Researcher: The target is a bacterial YciI family protein, with this sequence: MIVVSLSYKVPLDVVEFHSPAHMEWVNDGYAKGLFVASGRKSPRTGGILLSTATLEEVQAAVERDPFNVNGVAAFDIEEFVPTRVAEGYEALLPVTE

The starting design is a minibinder of 91 residues: SEESDADLTEEEKEEYRELTEAYIEAGLIGIEYLREEGAFPEEAEELEELILRIKELHLREEPPYRRNYRRIKRIFKRVEALVEEVHRRNQ

Predicted starting complex, target first:
């Protein structure tokens, strides 16, 4: 499972200016089954996206994020292997095979 | 009275460069959008000229750090307002 943490490098008004293009990228990621959850950090310093895709697939997608392309945010990408999930969250477990 | 950069540390100078660049790039993206929409062509041309003059100064070894930042932020806000007007018209 992949955790993408992005942190804003520019003022919020510039972030907001780039947000429509970023949201198109996010929506495309959901349409492709790339993302399982995403949201804004609290306080509003960035965002987090969660993926069950491969690290390579997520890294390639992040390269095309307008927030990355335009220097709006810095990205930290980590992988972890879920070994335990709550009832009803089995989709987060690694695919066997 | 003129703004002075005399009290800026090297770290503060770098911060001003990064902020100024962010507003320059956002402003130029906004201008491109206005042109693609065929909206506000005279204002877009005028604002682009102002942005490009600031960009020329910004690329110097010692730009006017505070003045460029203040000017580009004001110009960006004008571009943003025109972009928002196009968005409202397309709703």
């Amino acid at each position: 499972m992949i955790v993408v943490s992005l942190s804003y490098k520019v003022p919020l008004d510039v972030v907001e200016f780039h947000s429509p293009a970023h949201m198109e990228w996010v929506n495309d990621g959901y349409a492709k089954g790339l993302f399982v959850a995403s949201g804004r950090k609290s306080p509003r310093t960035g965002g987090i996206l969660l993926s069950t895709a491969t690290l390579e697939e997520v890294q390639a997608a992040v390269e095309r994020d307008p927030f990355n392309v335009n220097g709006v945010a810095a990205f930290d990408i980590e992988e972890f292997v879920p070994t335990r999930v709550a009832e009803g969250y089995e989709a987060l477990l690694p695919v066997t095979e | 009275s003129e703004e002075s950069d005399a009290d800026l540390t090297e770290e503060e100078k770098e911060e001003y460069r990064e902020l100024t660049e962010a507003y320059i790039e956002a402003g130029l993206i906004g201008i491109e959008y206005l042109r693609e929409e065929g909206a506000f062509p005279e204002e877009a041309e005028e604002l682009e000229e102002l942005i490009l003059r600031i960009k020329e100064l910004h690329l110097r070894e010692e730009p006017p750090y505070r003045r460029n930042y203040r000017r580009i932020k004001r110009i960006f806000k004008r571009v943003e307002a025109l972009v928002e007007e196009v968005h409202r018209r397309n709703q």

Modeller: All structures and effects on binding here come from computer prediction, not from laboratory measurement.

Researcher: What does F76L do to the binder?

Modeller: It is computed to be strongly unfavorable. F76, in the binder's third helix, rests against the target's D13 and F17, and with leucine there the binder has no reliable predicted position. Leucine is still hydrophobic, but it is smaller and lacks the flat ring, which may be what suits the aromatic F17.

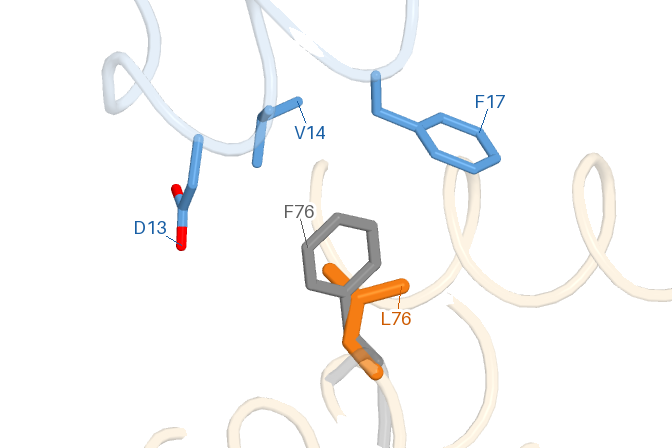
F76L on the earlier pose near target D13, V14 and F17, with the old side chain gray, the new one orange and target residues blue. These views use one predicted model apiece and draw its polar contacts as dashes; the text counts only contacts that most of the models share.

Researcher: What about A22S/G30R, both in the first helix?

Modeller: The pair is computed to be very unfavorable. Binder A22 lies against target V10, while G30 only grazes target F17. After the mutations, the placement of the binder is uncertain. Serine puts a hydroxyl beside a nonpolar valine, and arginine adds a long, charged side chain where there was none. This round cannot tell which matters.

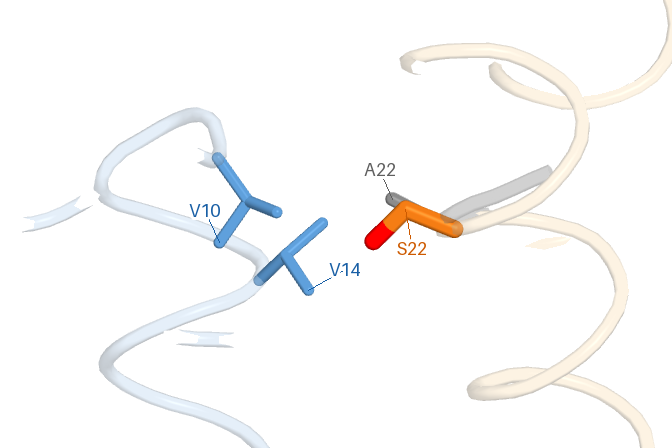
A22S on the earlier pose, with target V10 and V14.

Researcher: How does T20I/Y23F fare?

Modeller: That combination is computed to be unfavorable. Binder T20 has no consistent contact with the target, but Y23 touches target P11, D13 and V14 and forms a hydrogen bond to D13. The variant's binding mode is unclear. Phenylalanine keeps the ring and drops the hydroxyl, so losing the hydrogen bond is a plausible cause, although T20I could contribute.

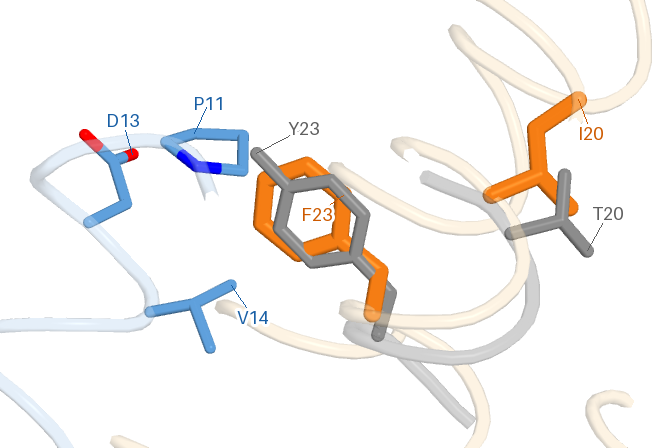
T20I/Y23F, with target P11, D13 and V14.

Researcher: And E80Q, in the third helix?

Modeller: It is computed to be about neutral. The binder's glutamate just brushes target D13, whereas the glutamine leans on target F17. Removing a negative charge near an aspartate might be expected to help, but neither that nor the new contact brings a clear gain. E80 stays.

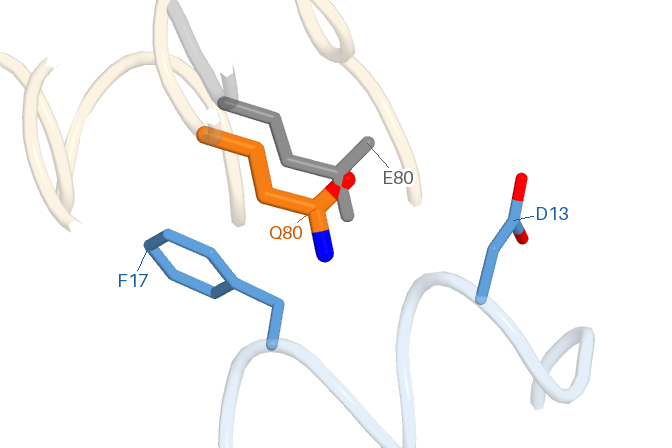
E80Q, with target D13 and F17.

Researcher: What happens with I29D?

Modeller: The computed effect is again roughly neutral. Binder I29, in the first helix, sits against target F17. Aspartate makes no lasting contact with the target, and the binder adopts a different pose. That means the result says little about whether a charge fits the original arrangement. The starting sequence remains the best design so far.

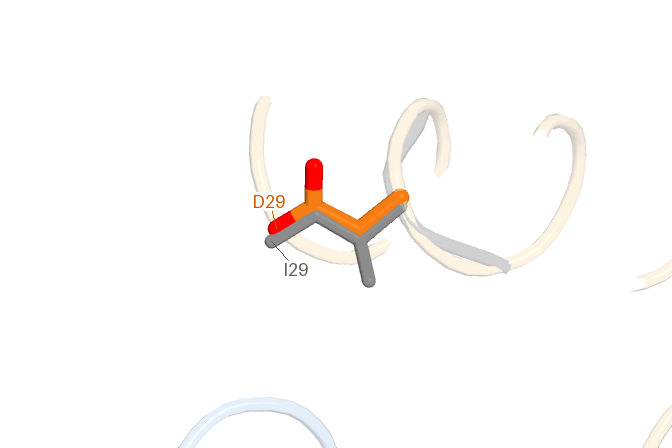
I29D, with the old binder laid onto the new pose and no target residue close enough to draw.

Researcher: What does Y23I do on its own?

Modeller: The mutation is computed to be highly unfavorable. The tyrosine's contacts with target P11, D13 and V14 give way to a complex that cannot be placed with confidence. Isoleucine has neither a broad ring to cover the proline and valine nor a hydroxyl for the aspartate, so hydrophobicity alone seems insufficient here.

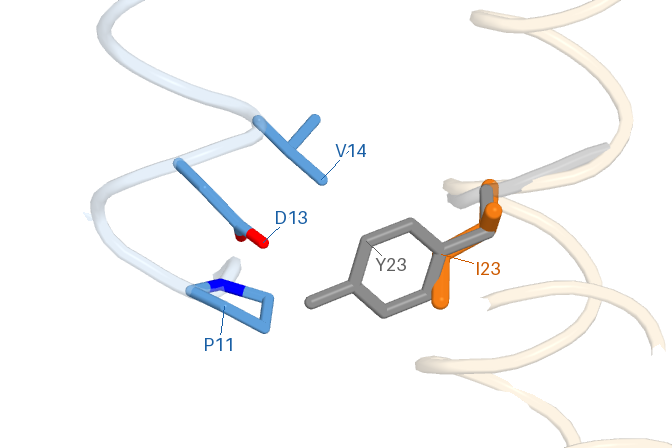
Y23I on the earlier pose, with target P11, D13 and V14.

Researcher: How about A26K?

Modeller: Lysine there is computed to be strongly unfavorable. Binder A26 is one helical turn beyond Y23, with its methyl group against target F17. No dependable pose emerges for the variant. An alanine in direct contact suggests a tight space, where a long, charged side chain would probably be hard to accommodate.

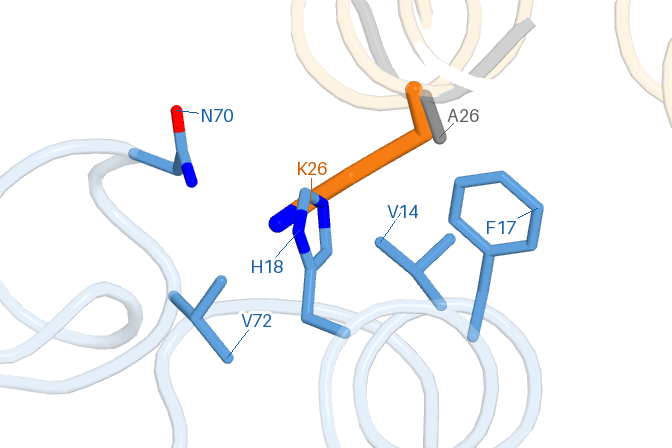
A26K on the earlier pose, with target V14, F17, H18, N70 and V72.

Researcher: What comes of Y23I/E80R?

Modeller: Together they are computed to be very unfavorable. Arginine could in principle pair with target D13, which binder E80 only skims, but the prediction settles on no arrangement that would show this. Y23I alone has a similar cost, so all we learn about arginine is that it does not make up for the missing tyrosine.

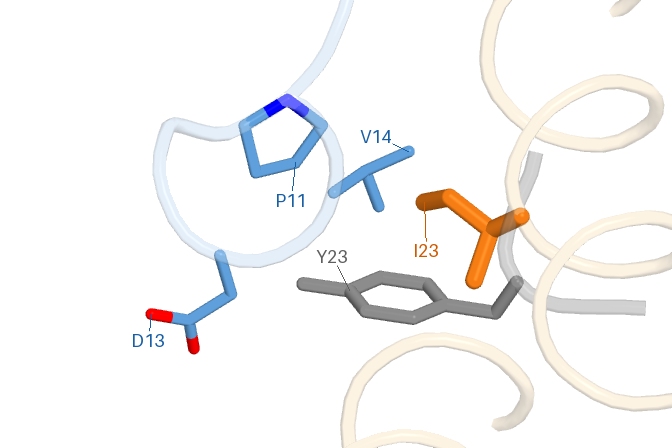
Y23I from this pair, with target P11, D13 and V14.

Researcher: And A26I?

Modeller: A26I is computed to be unfavorable by a wide margin. The alanine's contact with target F17 is replaced by an unresolved binding mode. Since a nonpolar side chain fares as poorly as a charged one, size is the likelier problem. The binder's first helix probably needs to lie very close to the target here.

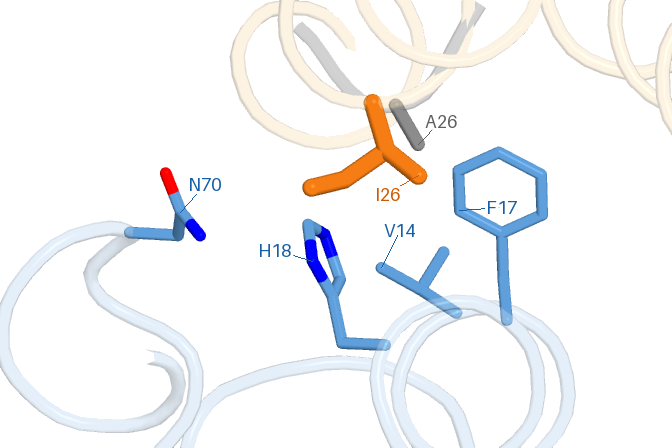
A26I on the earlier pose, with target V14, F17, H18 and N70.

Researcher: What is the effect of Y23E/E80K?

Modeller: It is computed to be heavily unfavorable. Both binder positions start out beside target D13, Y23 closely and E80 marginally, and the variant has no trustworthy placement. Glutamate removes the ring and would bring a negative charge toward the aspartate. The lysine's share is unknown, but every design so far that lacks Y23 falls behind.

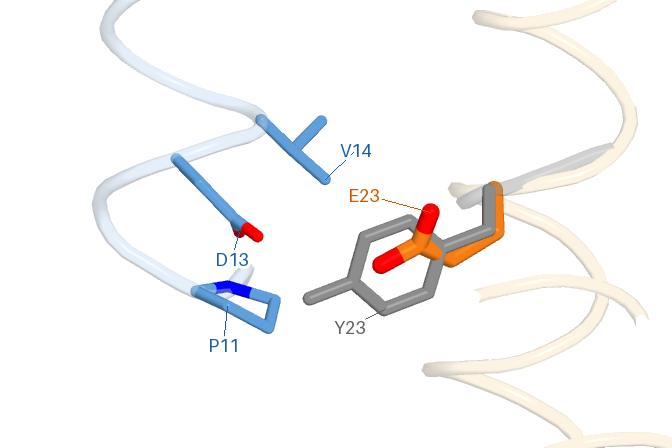
Y23E on the earlier pose, with target P11, D13 and V14.

Researcher: How does I29V compare?

Modeller: This one is computed to be favorable. Where the binder's isoleucine touches target F17, valine touches both F17 and H18. Binder V83, in the third helix, also comes to rest on F17. Valine is one carbon smaller and still nonpolar, which may let both helices settle more snugly around that ring. I29V becomes the best design so far, and the next round builds on it.

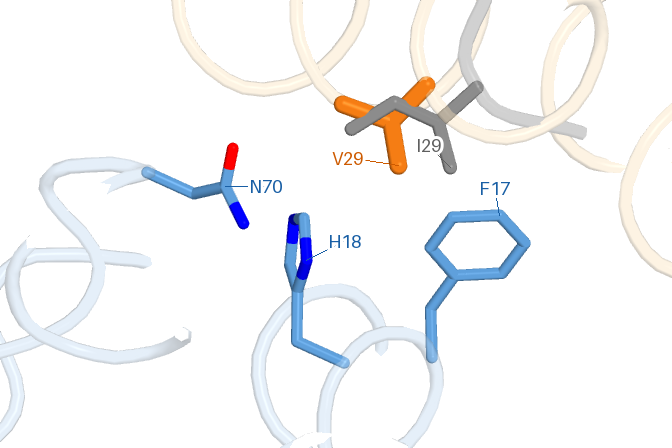
I29V, with target F17, H18 and N70.

Researcher: What does F76H/E80R do in that design?

Modeller: The two mutations are computed to be unfavorable together. Beforehand, binder F76 and E80 both lie against target F17. Histidine and arginine keep those contacts and add hydrogen bonds, H76 to the backbone of F17 and R80 to target N70, but in a different pose. The new bonds may not repay the loss of the original fit, and the cost cannot be assigned to either mutation.

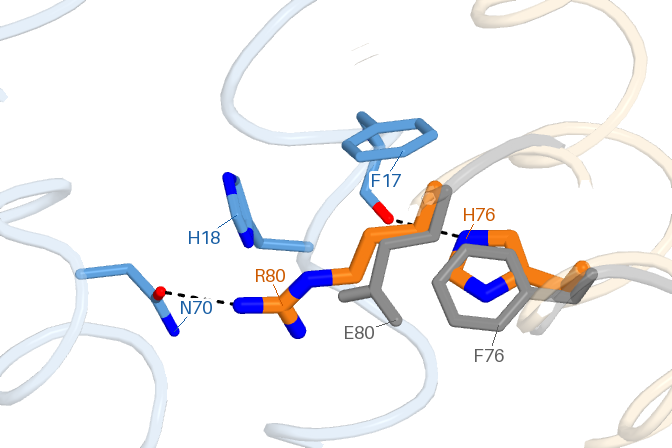
F76H/E80R, with the old binder laid onto the new pose, near target F17, H18 and N70.

Researcher: What about L19A, in the first helix?

Modeller: It is computed to be sharply unfavorable. Binder L19 covers target P11, while alanine has only a glancing contact with target M23. Binder V29 loses its contact with target H18 as well. The leucine's reach probably helps hold the helix against the target's loop, so shortening it affects contacts several turns away.

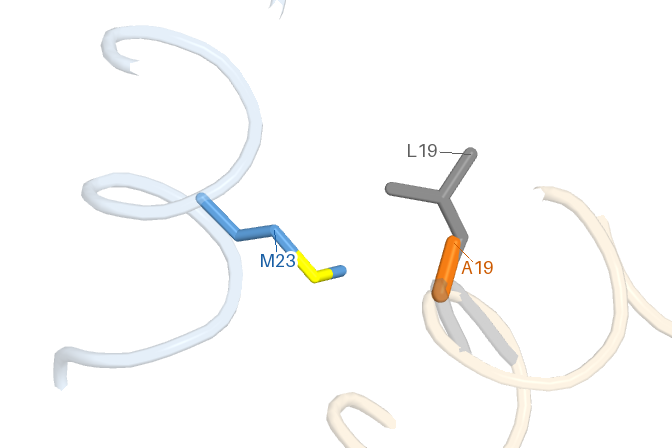
L19A, with the old binder laid onto the new pose, near target M23.

Researcher: And F76D?

Modeller: Aspartate is computed to be very unfavorable there. The binder's phenylalanine lies against target F17, and without it the complex has no well-defined geometry. A short, charged side chain offers little surface to an aromatic ring, and it may also repel the nearby target D13.

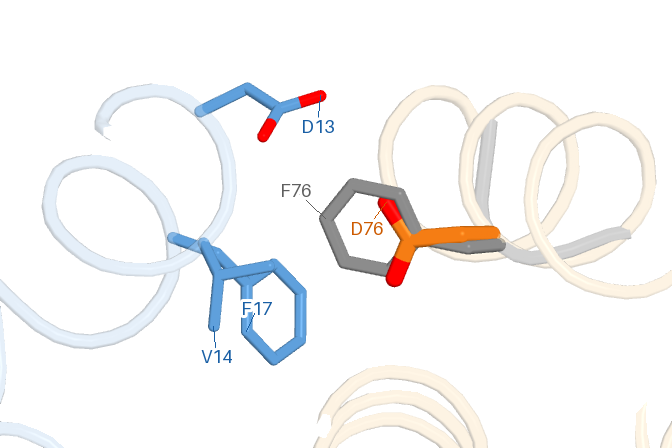
F76D on the earlier pose, with target D13, V14 and F17.

Researcher: How does E25I/K55R fare?

Modeller: The pair is computed to be strongly favorable. In the binder's first helix, E25 hardly reaches target N70, but isoleucine sits against it. Position 55, in the second helix, has no regular contact with the target as either lysine or arginine. That points to E25I, perhaps because it adds packing without a charge to bury, though no variant separates the two. Both join I29V in the best design so far.

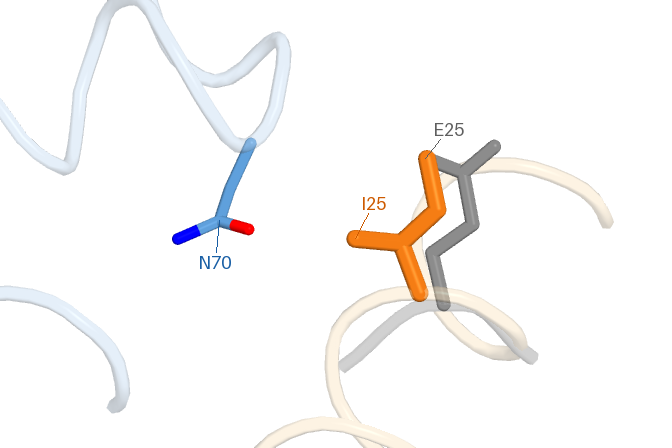
E25I, with target N70.

Researcher: What happens when E80P is added?

Modeller: The result is computed to be highly unfavorable. Proline touches target F17 just as the glutamate does, and binder V79 gains a contact there too. However, the pose shifts, and binder K77 loses its salt bridge to target D13. Proline lacks the backbone NH that a helix uses for hydrogen bonding, so it probably distorts the third helix.

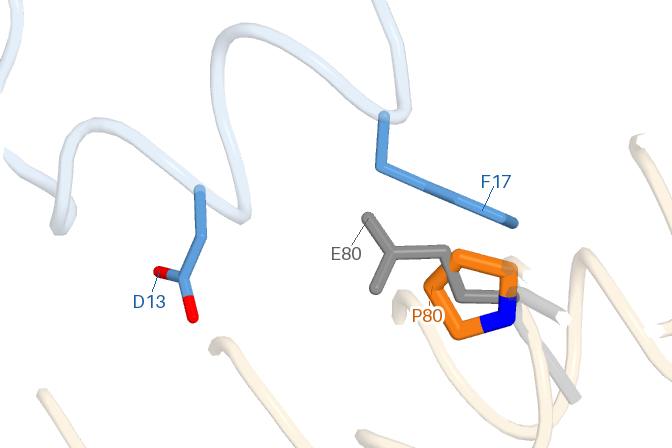
E80P, with target D13 and F17.

Researcher: And A22S by itself?

Modeller: It is computed to make little difference. Serine keeps the alanine's contact with target V10 and also reaches target V14, so there appears to be room for a small hydroxyl. This makes G30R the likelier cause of the loss with A22S/G30R, although that pair was in the starting design. A22 is retained.

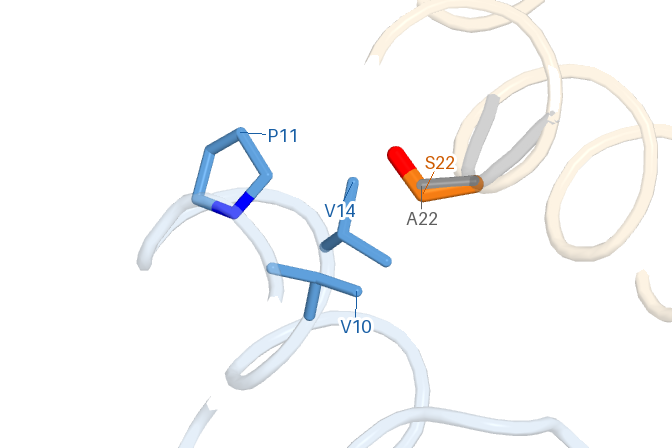
A22S, with target V10, P11 and V14.

Researcher: What does F76W do?

Modeller: Tryptophan is computed to be strongly unfavorable. Binder F76 touches target D13 and F17, but W76 keeps only D13. Elsewhere, binder Y23 loses target P11, V29 loses F17, and the salt bridge from K77 to D13 disappears. The larger ring probably pries the interface apart. With leucine, aspartate and tryptophan each falling short, the site seems to select for both shape and size.

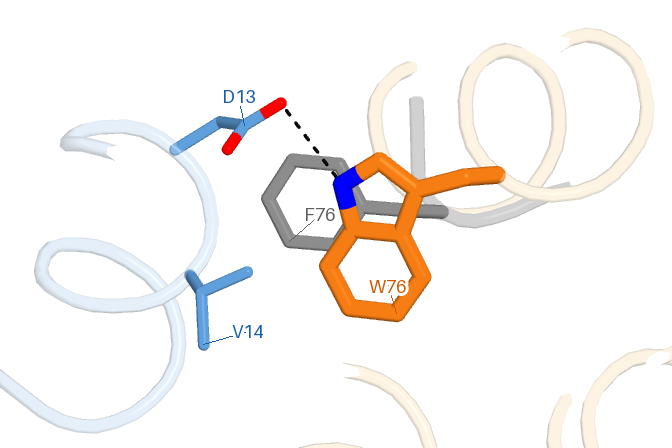
F76W, with the old binder laid onto the new pose, near target D13 and V14.

Researcher: Which design is best overall?

Modeller: The one carrying E25I/I29V/K55R. Its interface is predicted with confidence, and it is computed to be far more favorable than the start. Its sequence is: SEESDADLTEEEKEEYRELTEAYIIAGLVGIEYLREEGAFPEEAEELEELILRIRELHLREEPPYRRNYRRIKRIFKRVEALVEEVHRRNQ

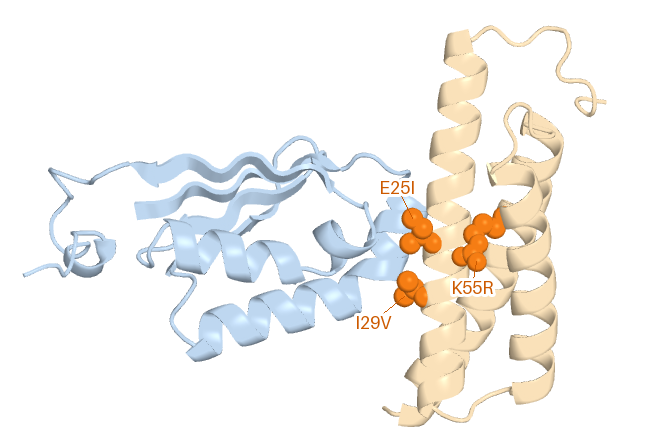
The whole final complex, with the target pale blue, the binder pale orange and the side chains that differ from the start as orange spheres.

Researcher: What does this target want from a binder?

Modeller: The predictions favor a close, largely nonpolar fit from the binder's first and third helices. Target F17 is central, surrounded by binder A26, V29, F76, E80 and V83. Position 26 does best small, and position 76 as phenylalanine. Valine is preferred at 29, where it also reaches target H18.

Along the target's V10 and P11 loop, the predictions favor the reach of leucine at binder position 19 and a small residue, alanine or serine, at 22. Tyrosine at 23 covers target P11 and V14 while hydrogen bonding to D13, which also takes a salt bridge from binder K77. Isoleucine at 25 against target N70 looks useful, though its benefit is only seen together with K55R.

The predictions argue against replacing the binder's Y23 or F76, shortening L19, adding bulk at 26, or putting proline at 80. Extra contacts and hydrogen bonds do not by themselves improve predicted binding, particularly when they come at the expense of the existing fit.